Biochemist: The target is an OmpR/PhoB-type domain-containing protein from Enterobacterales: MPFVSDELLYGYTIFHHLEYRLSTRTLINIKNGRIKRFGMTKARLFEYLLAGMDNEIVYDNDIIIHVFDDYGLRCSKSYLLSMMKKIQNAFNTVGFERYPFTRIYGKAYKIDCGSLERIYVVKPSSH

The starting design is a 63-residue minibinder: MKKQIRAMEVIITFGPDGDGEAKVIISEEDGFLYFRIRPLNGNVLDKSVISSLINEALKEFEK

Co-folded model of the target and the binder:
Amino acid sequence: MPFVSDELLYGYTIFHHLEYRLSTRTLINIKNGRIKRFGMTKARLFEYLLAGMDNEIVYDNDIIIHVFDDYGLRCSKSYLLSMMKKIQNAFNTVGFERYPFTRIYGKAYKIDCGSLERIYVVKPSSH
Amino acid sequence: MKKQIRAMEVIITFGPDGDGEAKVIISEEDGFLYFRIRPLNGNVLDKSVISSLINEALKEFEK
Repeated sequence: MPFVSDELLYGYTIFHHLEYRLSTRTLINIKNGRIKRFGMTKARLFEYLLAGMDNEIVYDNDIIIHVFDDYGLRCSKSYLLSMMKKIQNAFNTVGFERYPFTRIYGKAYKIDCGSLERIYVVKPSSH
Repeated sequence: MKKQIRAMEVIITFGPDGDGEAKVIISEEDGFLYFRIRPLNGNVLDKSVISSLINEALKEFEK
């Protein structure tokens, strides 16, 4: 039997209710069909936080480096807080009242990793 | 054509001491297979473990 090793990260299930698709940068409420597409930088921020589910805590300094500095962008703490609010508003836009990120210690975000599942897709080997 | 939904949930043990446990939900849509994977005991799943879980789940799905 062929061994699968070409699986691709497709996205995330969030609270068994929402789906975020990486290829289209789209947050989808699978119960009501409402969607929100993210712009490039907001998507990069959101995806960094989702990937952070493995560590449960993601620090502002790491966000600033990996989401902004590495892409030639400047980011103040106030700008980060503003971007995070926009992400939270996207959840409201799709009609969902819960949110997987919690501000902690004034310098980090706690990730509700129990609410998240990674979705992998395997393409058919032949048609 | 009739709508056909094939889905299966399996719980797979893994790791050197057999103490890792993950839930894998397999579903098929438009010829693509989707694997929703969640560790059940806080384990971090690296790429090789993910591939192994997918292949074990696939064997069950194709029975």

How does it sit on the target?

Structural biologist: All the structures and binding outcomes here are computed predictions, not experimental measurements. The binder's third strand pairs with a target strand, with backbone hydrogen bonds from Leu33, Phe35 and Ile37 to target Val122, Tyr120 and Arg118. Binder Phe32 and Tyr34 cover largely nonpolar surface, and Arg36 forms a salt bridge with target Glu19. The binder's helix lies against target Phe3, Val4, Glu7 and Tyr120. This is our baseline until a design improves on it.

Biochemist: Is the design with Ile37Val, Lys47Thr and Ile54Phe worse at binding than the baseline?

Structural biologist: Yes, it is predicted to be far worse, with no reliable placement. Both original isoleucines touch target Tyr120, so shrinking one and enlarging the other may spoil that fit, though the mutations' effects cannot be separated.

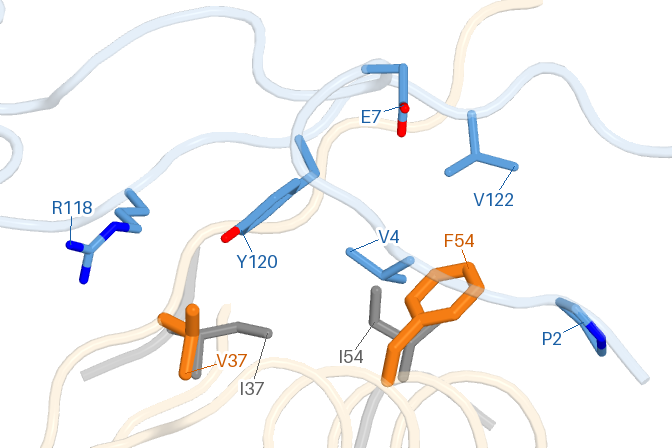
Ile54Phe and Ile37Val near target Val4, Glu7, Arg118 and Tyr120, with old side chains gray, new ones orange and target residues blue. Here and below, any dashes link polar atoms that lie close in one sampled model; only those that persist from model to model count as bonds in the text.

Biochemist: True or false: Ile37Glu, Ser51Arg and Asn55Val leave binding about the same.

Structural biologist: False; predicted binding is far worse, and no clear complex emerges. Glutamate puts a charge where isoleucine lay against target Tyr120, and valine cannot reproduce binder Asn55's hydrogen bond to the target's Val4 backbone. Either could contribute.

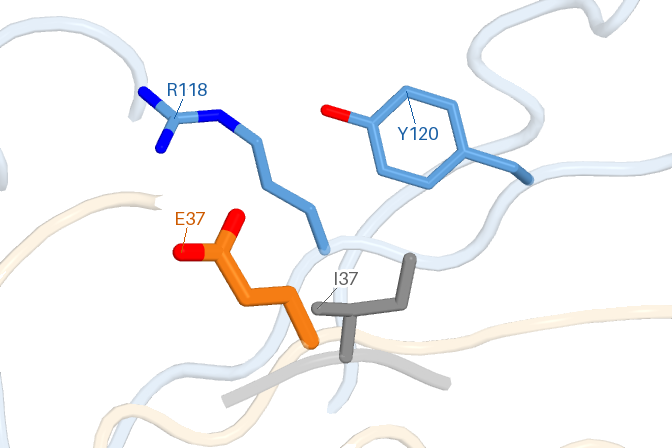
Ile37Glu, overlaid on the earlier pose, beside target Arg118 and Tyr120.

Biochemist: Do Phe32Leu, Tyr34Arg and Lys47His weaken or strengthen binding?

Structural biologist: They weaken it in the prediction. Binder Leu32 no longer reaches target Pro124. Arg34 gives up target Tyr10 and pairs with Glu19, but sits near the target's positive Arg21, which may repel it. Binder Arg36 switches to target Glu117.

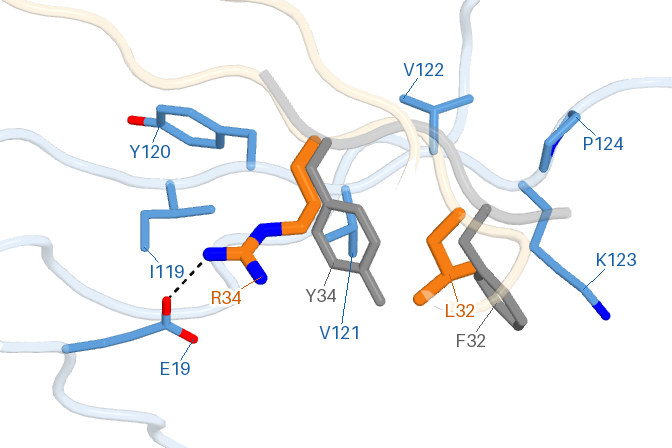
Tyr34Arg and Phe32Leu with target Glu19, Ile119, Val121 and Pro124.

Biochemist: Is Arg36Tyr alone an upgrade or a downgrade?

Structural biologist: A large predicted downgrade, leaving the binding mode uncertain. Arginine lies along target Ile119 and pairs with Glu19. Neutral tyrosine cannot form that salt bridge, which suggests charge matters here.

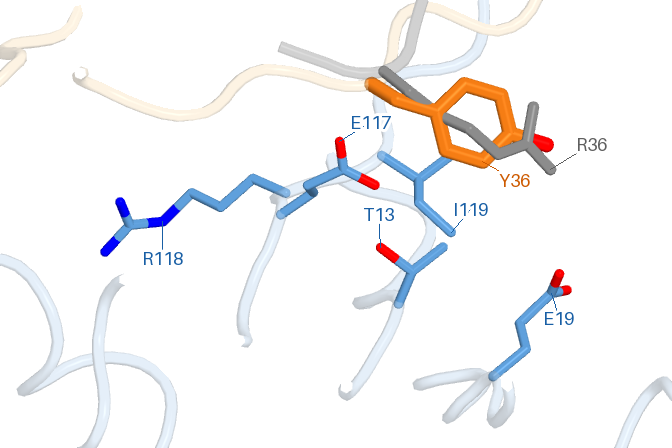
Arg36Tyr among target Glu19, Glu117 and Ile119.

Biochemist: My colleague thinks the design with Phe32Tyr, Arg36Phe and Asn55Lys binds more poorly. Is that so?

Structural biologist: Yes, far more poorly as modelled, with no dependable pose. It removes both the binder's Arg36 charge and the asparagine that meets target Phe3 and Val4, so strand and helix may both suffer.

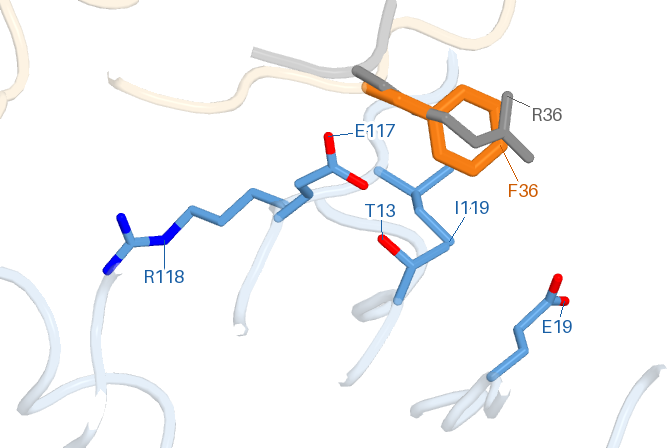
Arg36Phe near target Thr13, Glu19 and Ile119.

Biochemist: Is binding worse with Phe32Met, Phe35Ala and Leu58Phe?

Structural biologist: Yes, it is computed to be worse. Binder Ala35 keeps its backbone hydrogen bond but loses the packing against target Val122, and Met32 only grazes target Val121. The new contact from Phe58 to target Phe3 apparently cannot compensate.

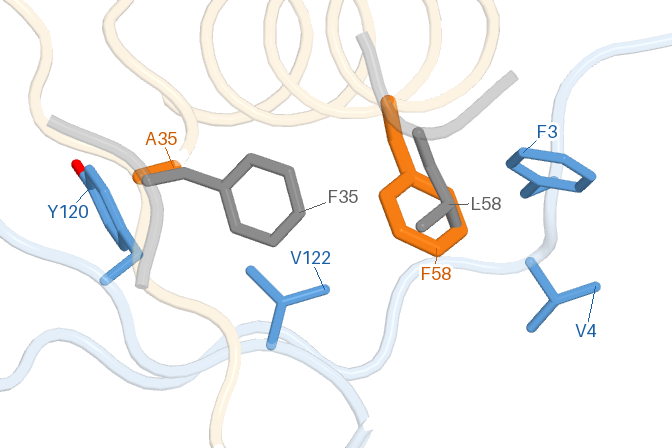
Phe35Ala and Leu58Phe with target Phe3, Val4, Tyr120 and Val122.

Biochemist: Suppose I claim that the design with Gly31Asn, Tyr34Gly and Leu58Phe matches the baseline. True or false?

Structural biologist: False; expected binding is far worse, and the binder cannot be placed with confidence. Glycine removes the ring covering target Tyr10, Ile119 and Val121, and its flexibility may also loosen the pairing strand.

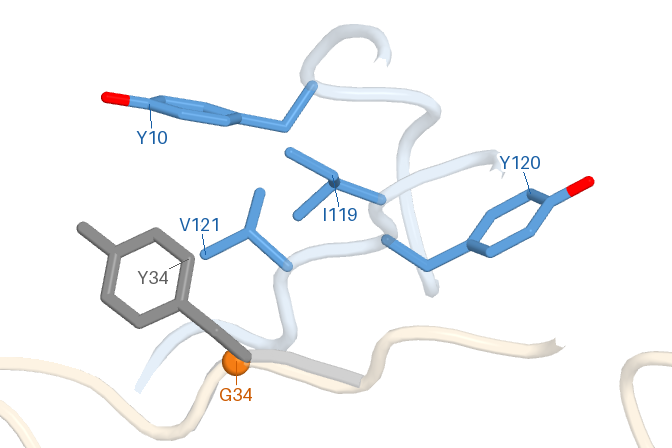
Tyr34Gly, overlaid on the earlier pose, opposite target Tyr10, Ile119 and Val121.

Biochemist: Does Leu33Val weaken or strengthen binding?

Structural biologist: Neither; predicted binding is steady, so the baseline stays. This position meets target Val122 through a backbone hydrogen bond, which valine preserves. Binder Arg38 trades its salt bridge with target Glu117 for contact with Ser115.

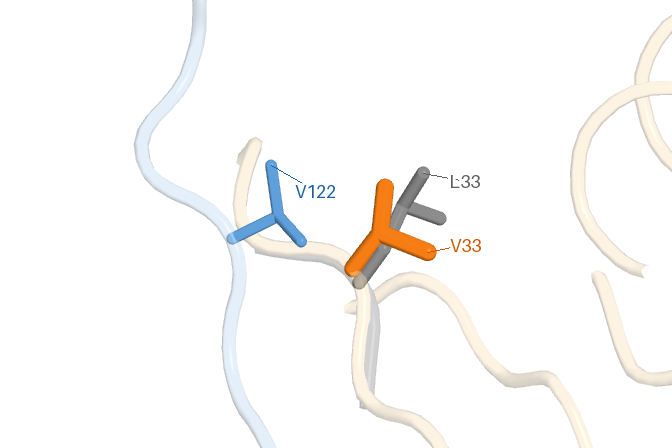
Leu33Val beside target Val122.

Biochemist: Are Gly31Lys, Arg36His and Ile50Met together an upgrade or a downgrade?

Structural biologist: A steep downgrade in the prediction, without a trustworthy complex. Histidine is shorter than arginine and mostly neutral, so it probably serves target Glu19 poorly. Binder Met50 might also disturb the packing against target Tyr120.

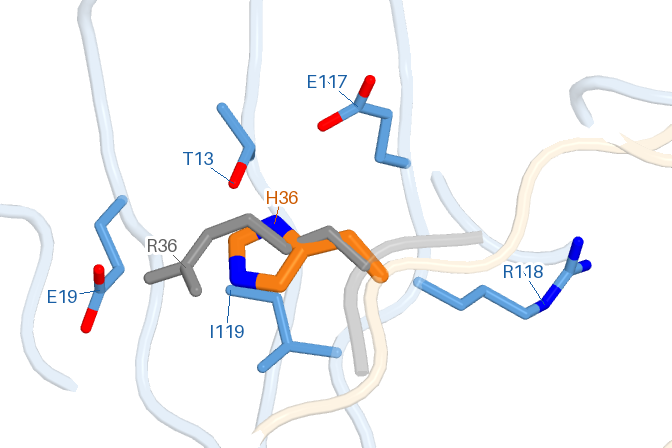
Arg36His among target Glu19, Glu117 and Ile119.

Biochemist: My colleague expects poorer binding from Gly31Asp, Phe32Trp and Leu58Tyr. What is your view?

Structural biologist: Predicted binding is comparable, and the mutations are not kept. Binder Trp32 covers target Val121, Val122 and Lys123, and Tyr58 reaches target Phe3, while Arg38 loses its salt bridge. The larger rings fit without a net gain.

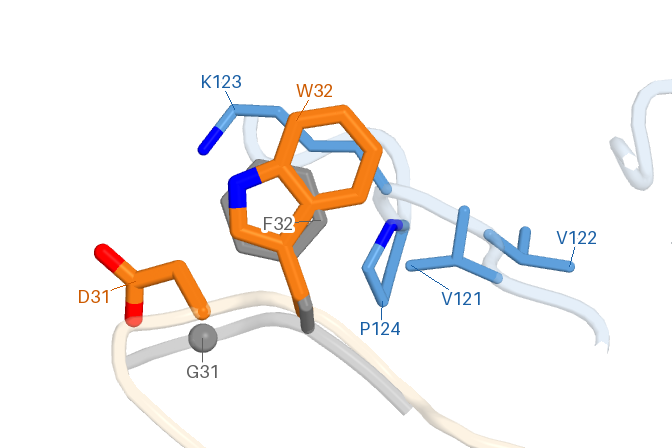
Phe32Trp and Gly31Asp near target Val121, Lys123 and Pro124.

Biochemist: Is the design with Phe35Tyr, Arg36Gln and Lys47Arg worse than the baseline?

Structural biologist: Yes, far worse by prediction, and its position is unresolved. Glutamine lacks the charge to pair with target Glu19, while tyrosine adds a polar hydroxyl to a ring that lay against target Val122. Both are plausible costs.

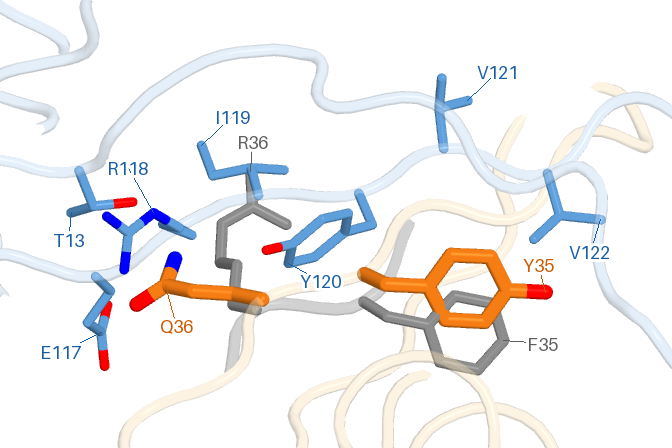
Phe35Tyr and Arg36Gln, overlaid on the earlier pose, with target Glu117, Ile119, Tyr120 and Val122.

Biochemist: True or false: the Phe35Trp design and the baseline bind about equally.

Structural biologist: False; modelled binding is far worse, with no convincing arrangement. Phenylalanine rests against target Val122 in the middle of the strand pairing, and I infer that tryptophan is too bulky there.

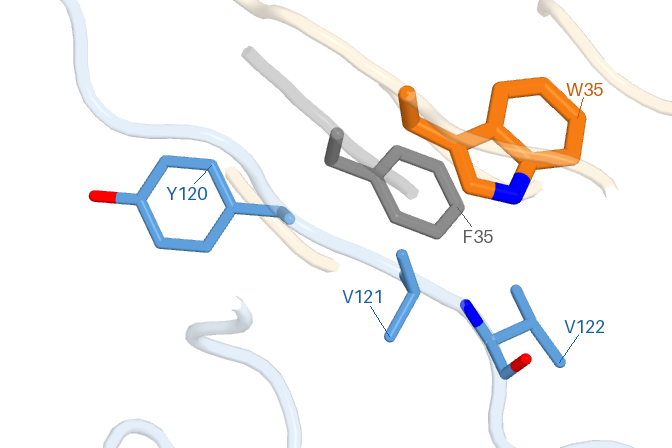
Phe35Trp beside target Tyr120, Val121 and Val122.

Biochemist: Do Arg36Ile, Ser51Glu and Ile54Met strengthen binding or weaken it?

Structural biologist: They sharply weaken predicted binding and leave the pose in doubt. Isoleucine cannot form a salt bridge with target Glu19, and glutamate replaces a serine hydrogen-bonded to target Glu7, possibly bringing like charges together.

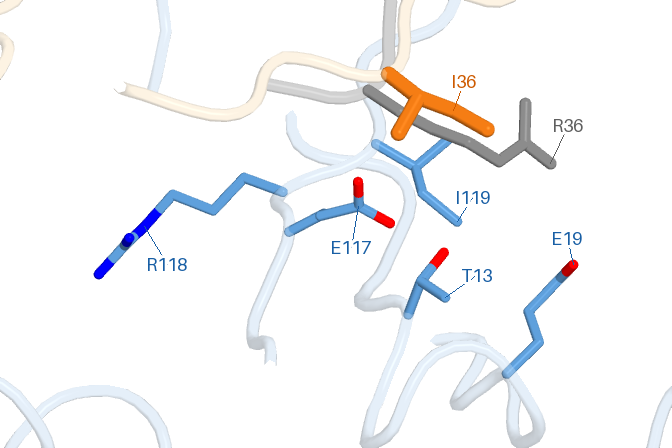
Arg36Ile near target Glu19, Glu117 and Ile119.

Biochemist: Is Tyr34Phe an upgrade or a downgrade?

Structural biologist: A predicted upgrade, and it becomes the baseline. The ring stays against target Tyr10 and Val121, though no longer Ile119. Binder Arg38 exchanges its salt bridge with target Glu117 for a hydrogen bond to Ser115. Dropping the hydroxyl may suit this nonpolar patch, but the contacts don't clearly explain the gain.

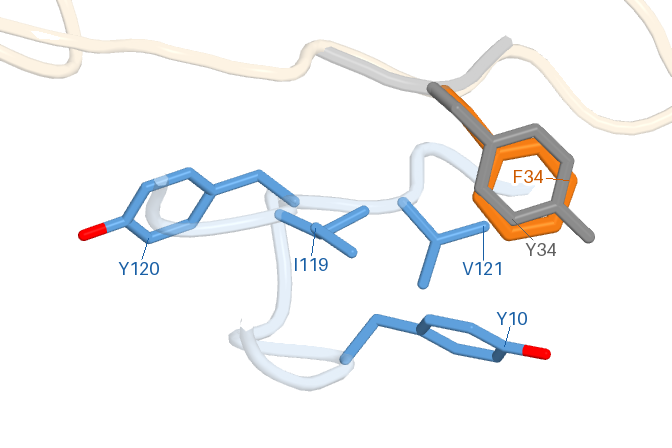
Tyr34Phe with target Tyr10, Ile119 and Val121.

Biochemist: My colleague thinks adding Arg36Tyr to this baseline makes binding poorer. Do you agree?

Structural biologist: Yes, far poorer in the prediction. Tyrosine lies against target Thr13 and Ile119, but the salt bridge to Glu19 disappears, as does binder Arg38's new hydrogen bond. Packing seems no substitute for the charge.

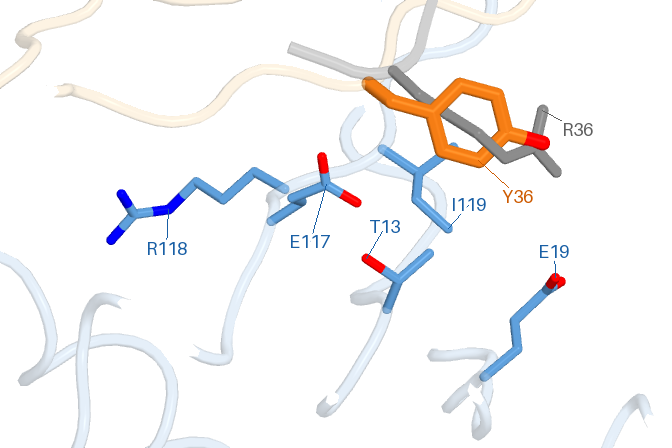
Arg36Tyr beside target Thr13, Glu19 and Ile119.

Biochemist: Is binding worse with Gln4Ile, Asp19Lys and Ile54Val?

Structural biologist: No, it is predicted to be better, and all three join the baseline. Binder positions 4 and 19 make no lasting target contact. Val54 keeps target Val4 and Glu7 but leaves Tyr120, while binder Arg36, Leu45 and Ile50 gain contacts with target Glu117, Arg118 and Glu7, respectively. The smaller valine may let the binder settle differently, but no single mutation can take the credit.

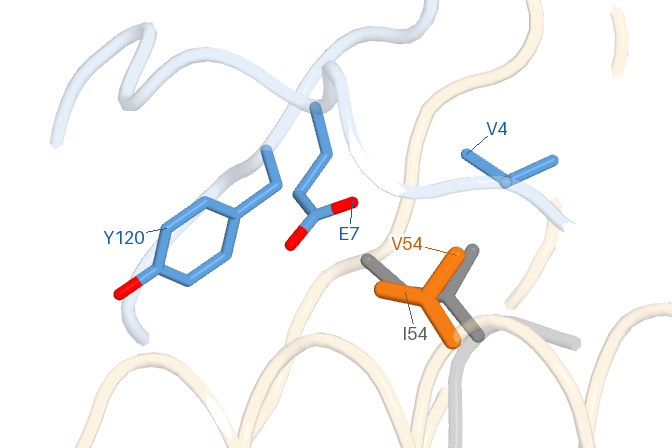
Ile54Val with target Val4, Glu7 and Tyr120.

Biochemist: True or false: Ala7Ser, Arg36Tyr and Leu58Tyr leave binding roughly unchanged.

Structural biologist: False; computed binding is far worse. The binder shifts, so its Phe35 takes over Leu33's backbone hydrogen bond to target Val122, and Tyr36 lands on target Tyr10 and Val121. Neither Ser7 nor Tyr58 holds a target contact. Arginine may help keep the strands in register.

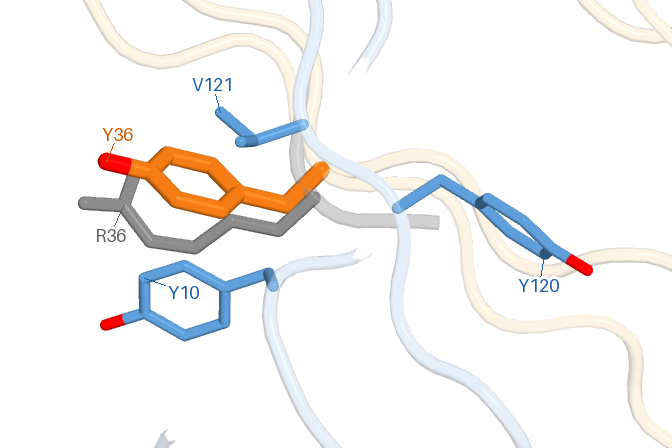
Arg36Tyr, with the old binder overlaid on the new pose, near target Tyr10, Tyr120 and Val121.

Biochemist: Do Phe32Tyr, Arg36Tyr and Ser51Lys weaken or strengthen binding?

Structural biologist: They are expected to weaken it greatly. No pose is reliable enough to show new contacts, but losing the arginine that lies against target Glu117 and Ile119 is a likely cause, given its effect alone.

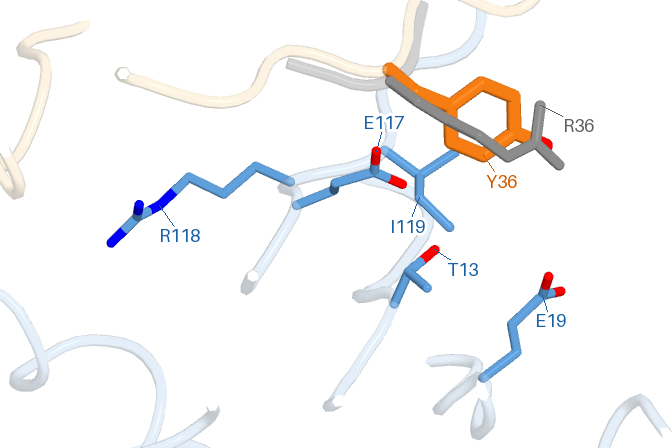
Arg36Tyr, overlaid on the earlier pose, among target Glu19, Glu117 and Ile119.

Biochemist: Is Ser51Lys by itself an upgrade or a downgrade?

Structural biologist: A predicted downgrade. Serine's hydrogen bond to target Glu7 gives way to a salt bridge, and lysine also bonds to the target's Ser5 backbone. However, binder Lys47 loses its hydrogen bond to the Glu7 backbone, and Arg36 and Leu45 lose their packing against target Glu117 and Arg118. Those losses may outweigh the local gain.

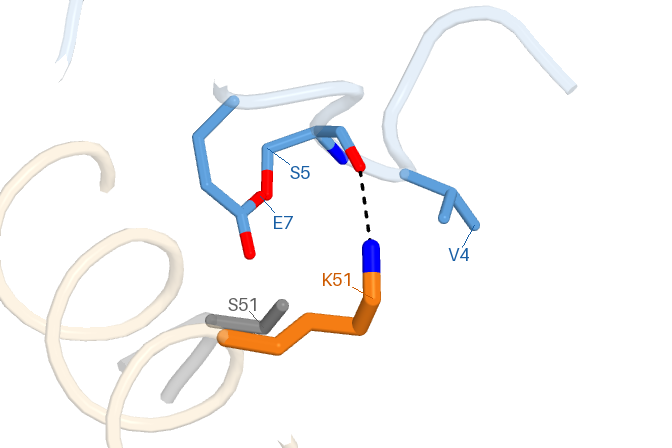
Ser51Lys beside target Val4, Ser5 and Glu7.

Biochemist: Which design is best overall?

Structural biologist: The one carrying Gln4Ile, Asp19Lys, Tyr34Phe and Ile54Val, which has a confidently modelled interface and is predicted to bind far better than the start: MKKIIRAMEVIITFGPDGKGEAKVIISEEDGFLFFRIRPLNGNVLDKSVISSLVNEALKEFEK

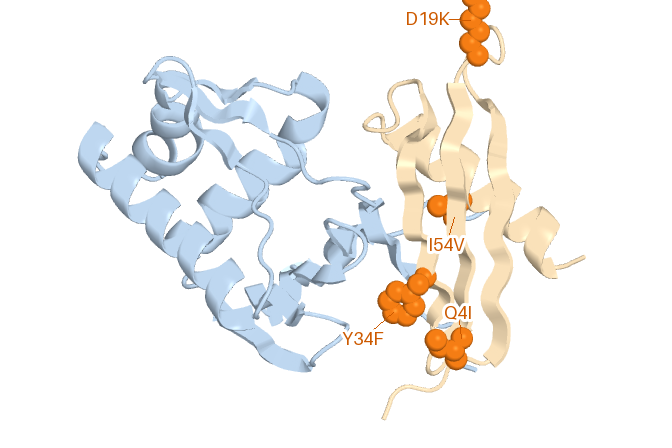
The final complex, with the target pale blue, the binder pale orange and side chains that differ from the start as orange spheres.

Biochemist: What does this target want from a binder?

Structural biologist: The predictions favor a strand paired through the backbone of binder positions 33, 35 and 37. Leucine or valine serves at 33. Phenylalanine is preferred at 34, against target Tyr10 and Val121, and at 35, against Val122. Designs that hold up keep an aromatic ring at 32 and isoleucine at 37, though neither position is changed alone. Position 36 favors arginine, near the target's acidic Glu19 and Glu117. Every design replacing it fares far worse, although only tyrosine is tried in isolation, and in the best design the arginine packs against target Glu117 and Ile119 without the original salt bridge.

On the helix, the favored design surrounds target Glu7 with Lys47, Ile50 and the compact Ser51 and Val54, while Asn55 hydrogen-bonds to the target's Val4 backbone. The predictions argue against neutral replacements at 36, tryptophan at 35 and lysine at 51 and, less directly, against removing the ring at 34 or 35.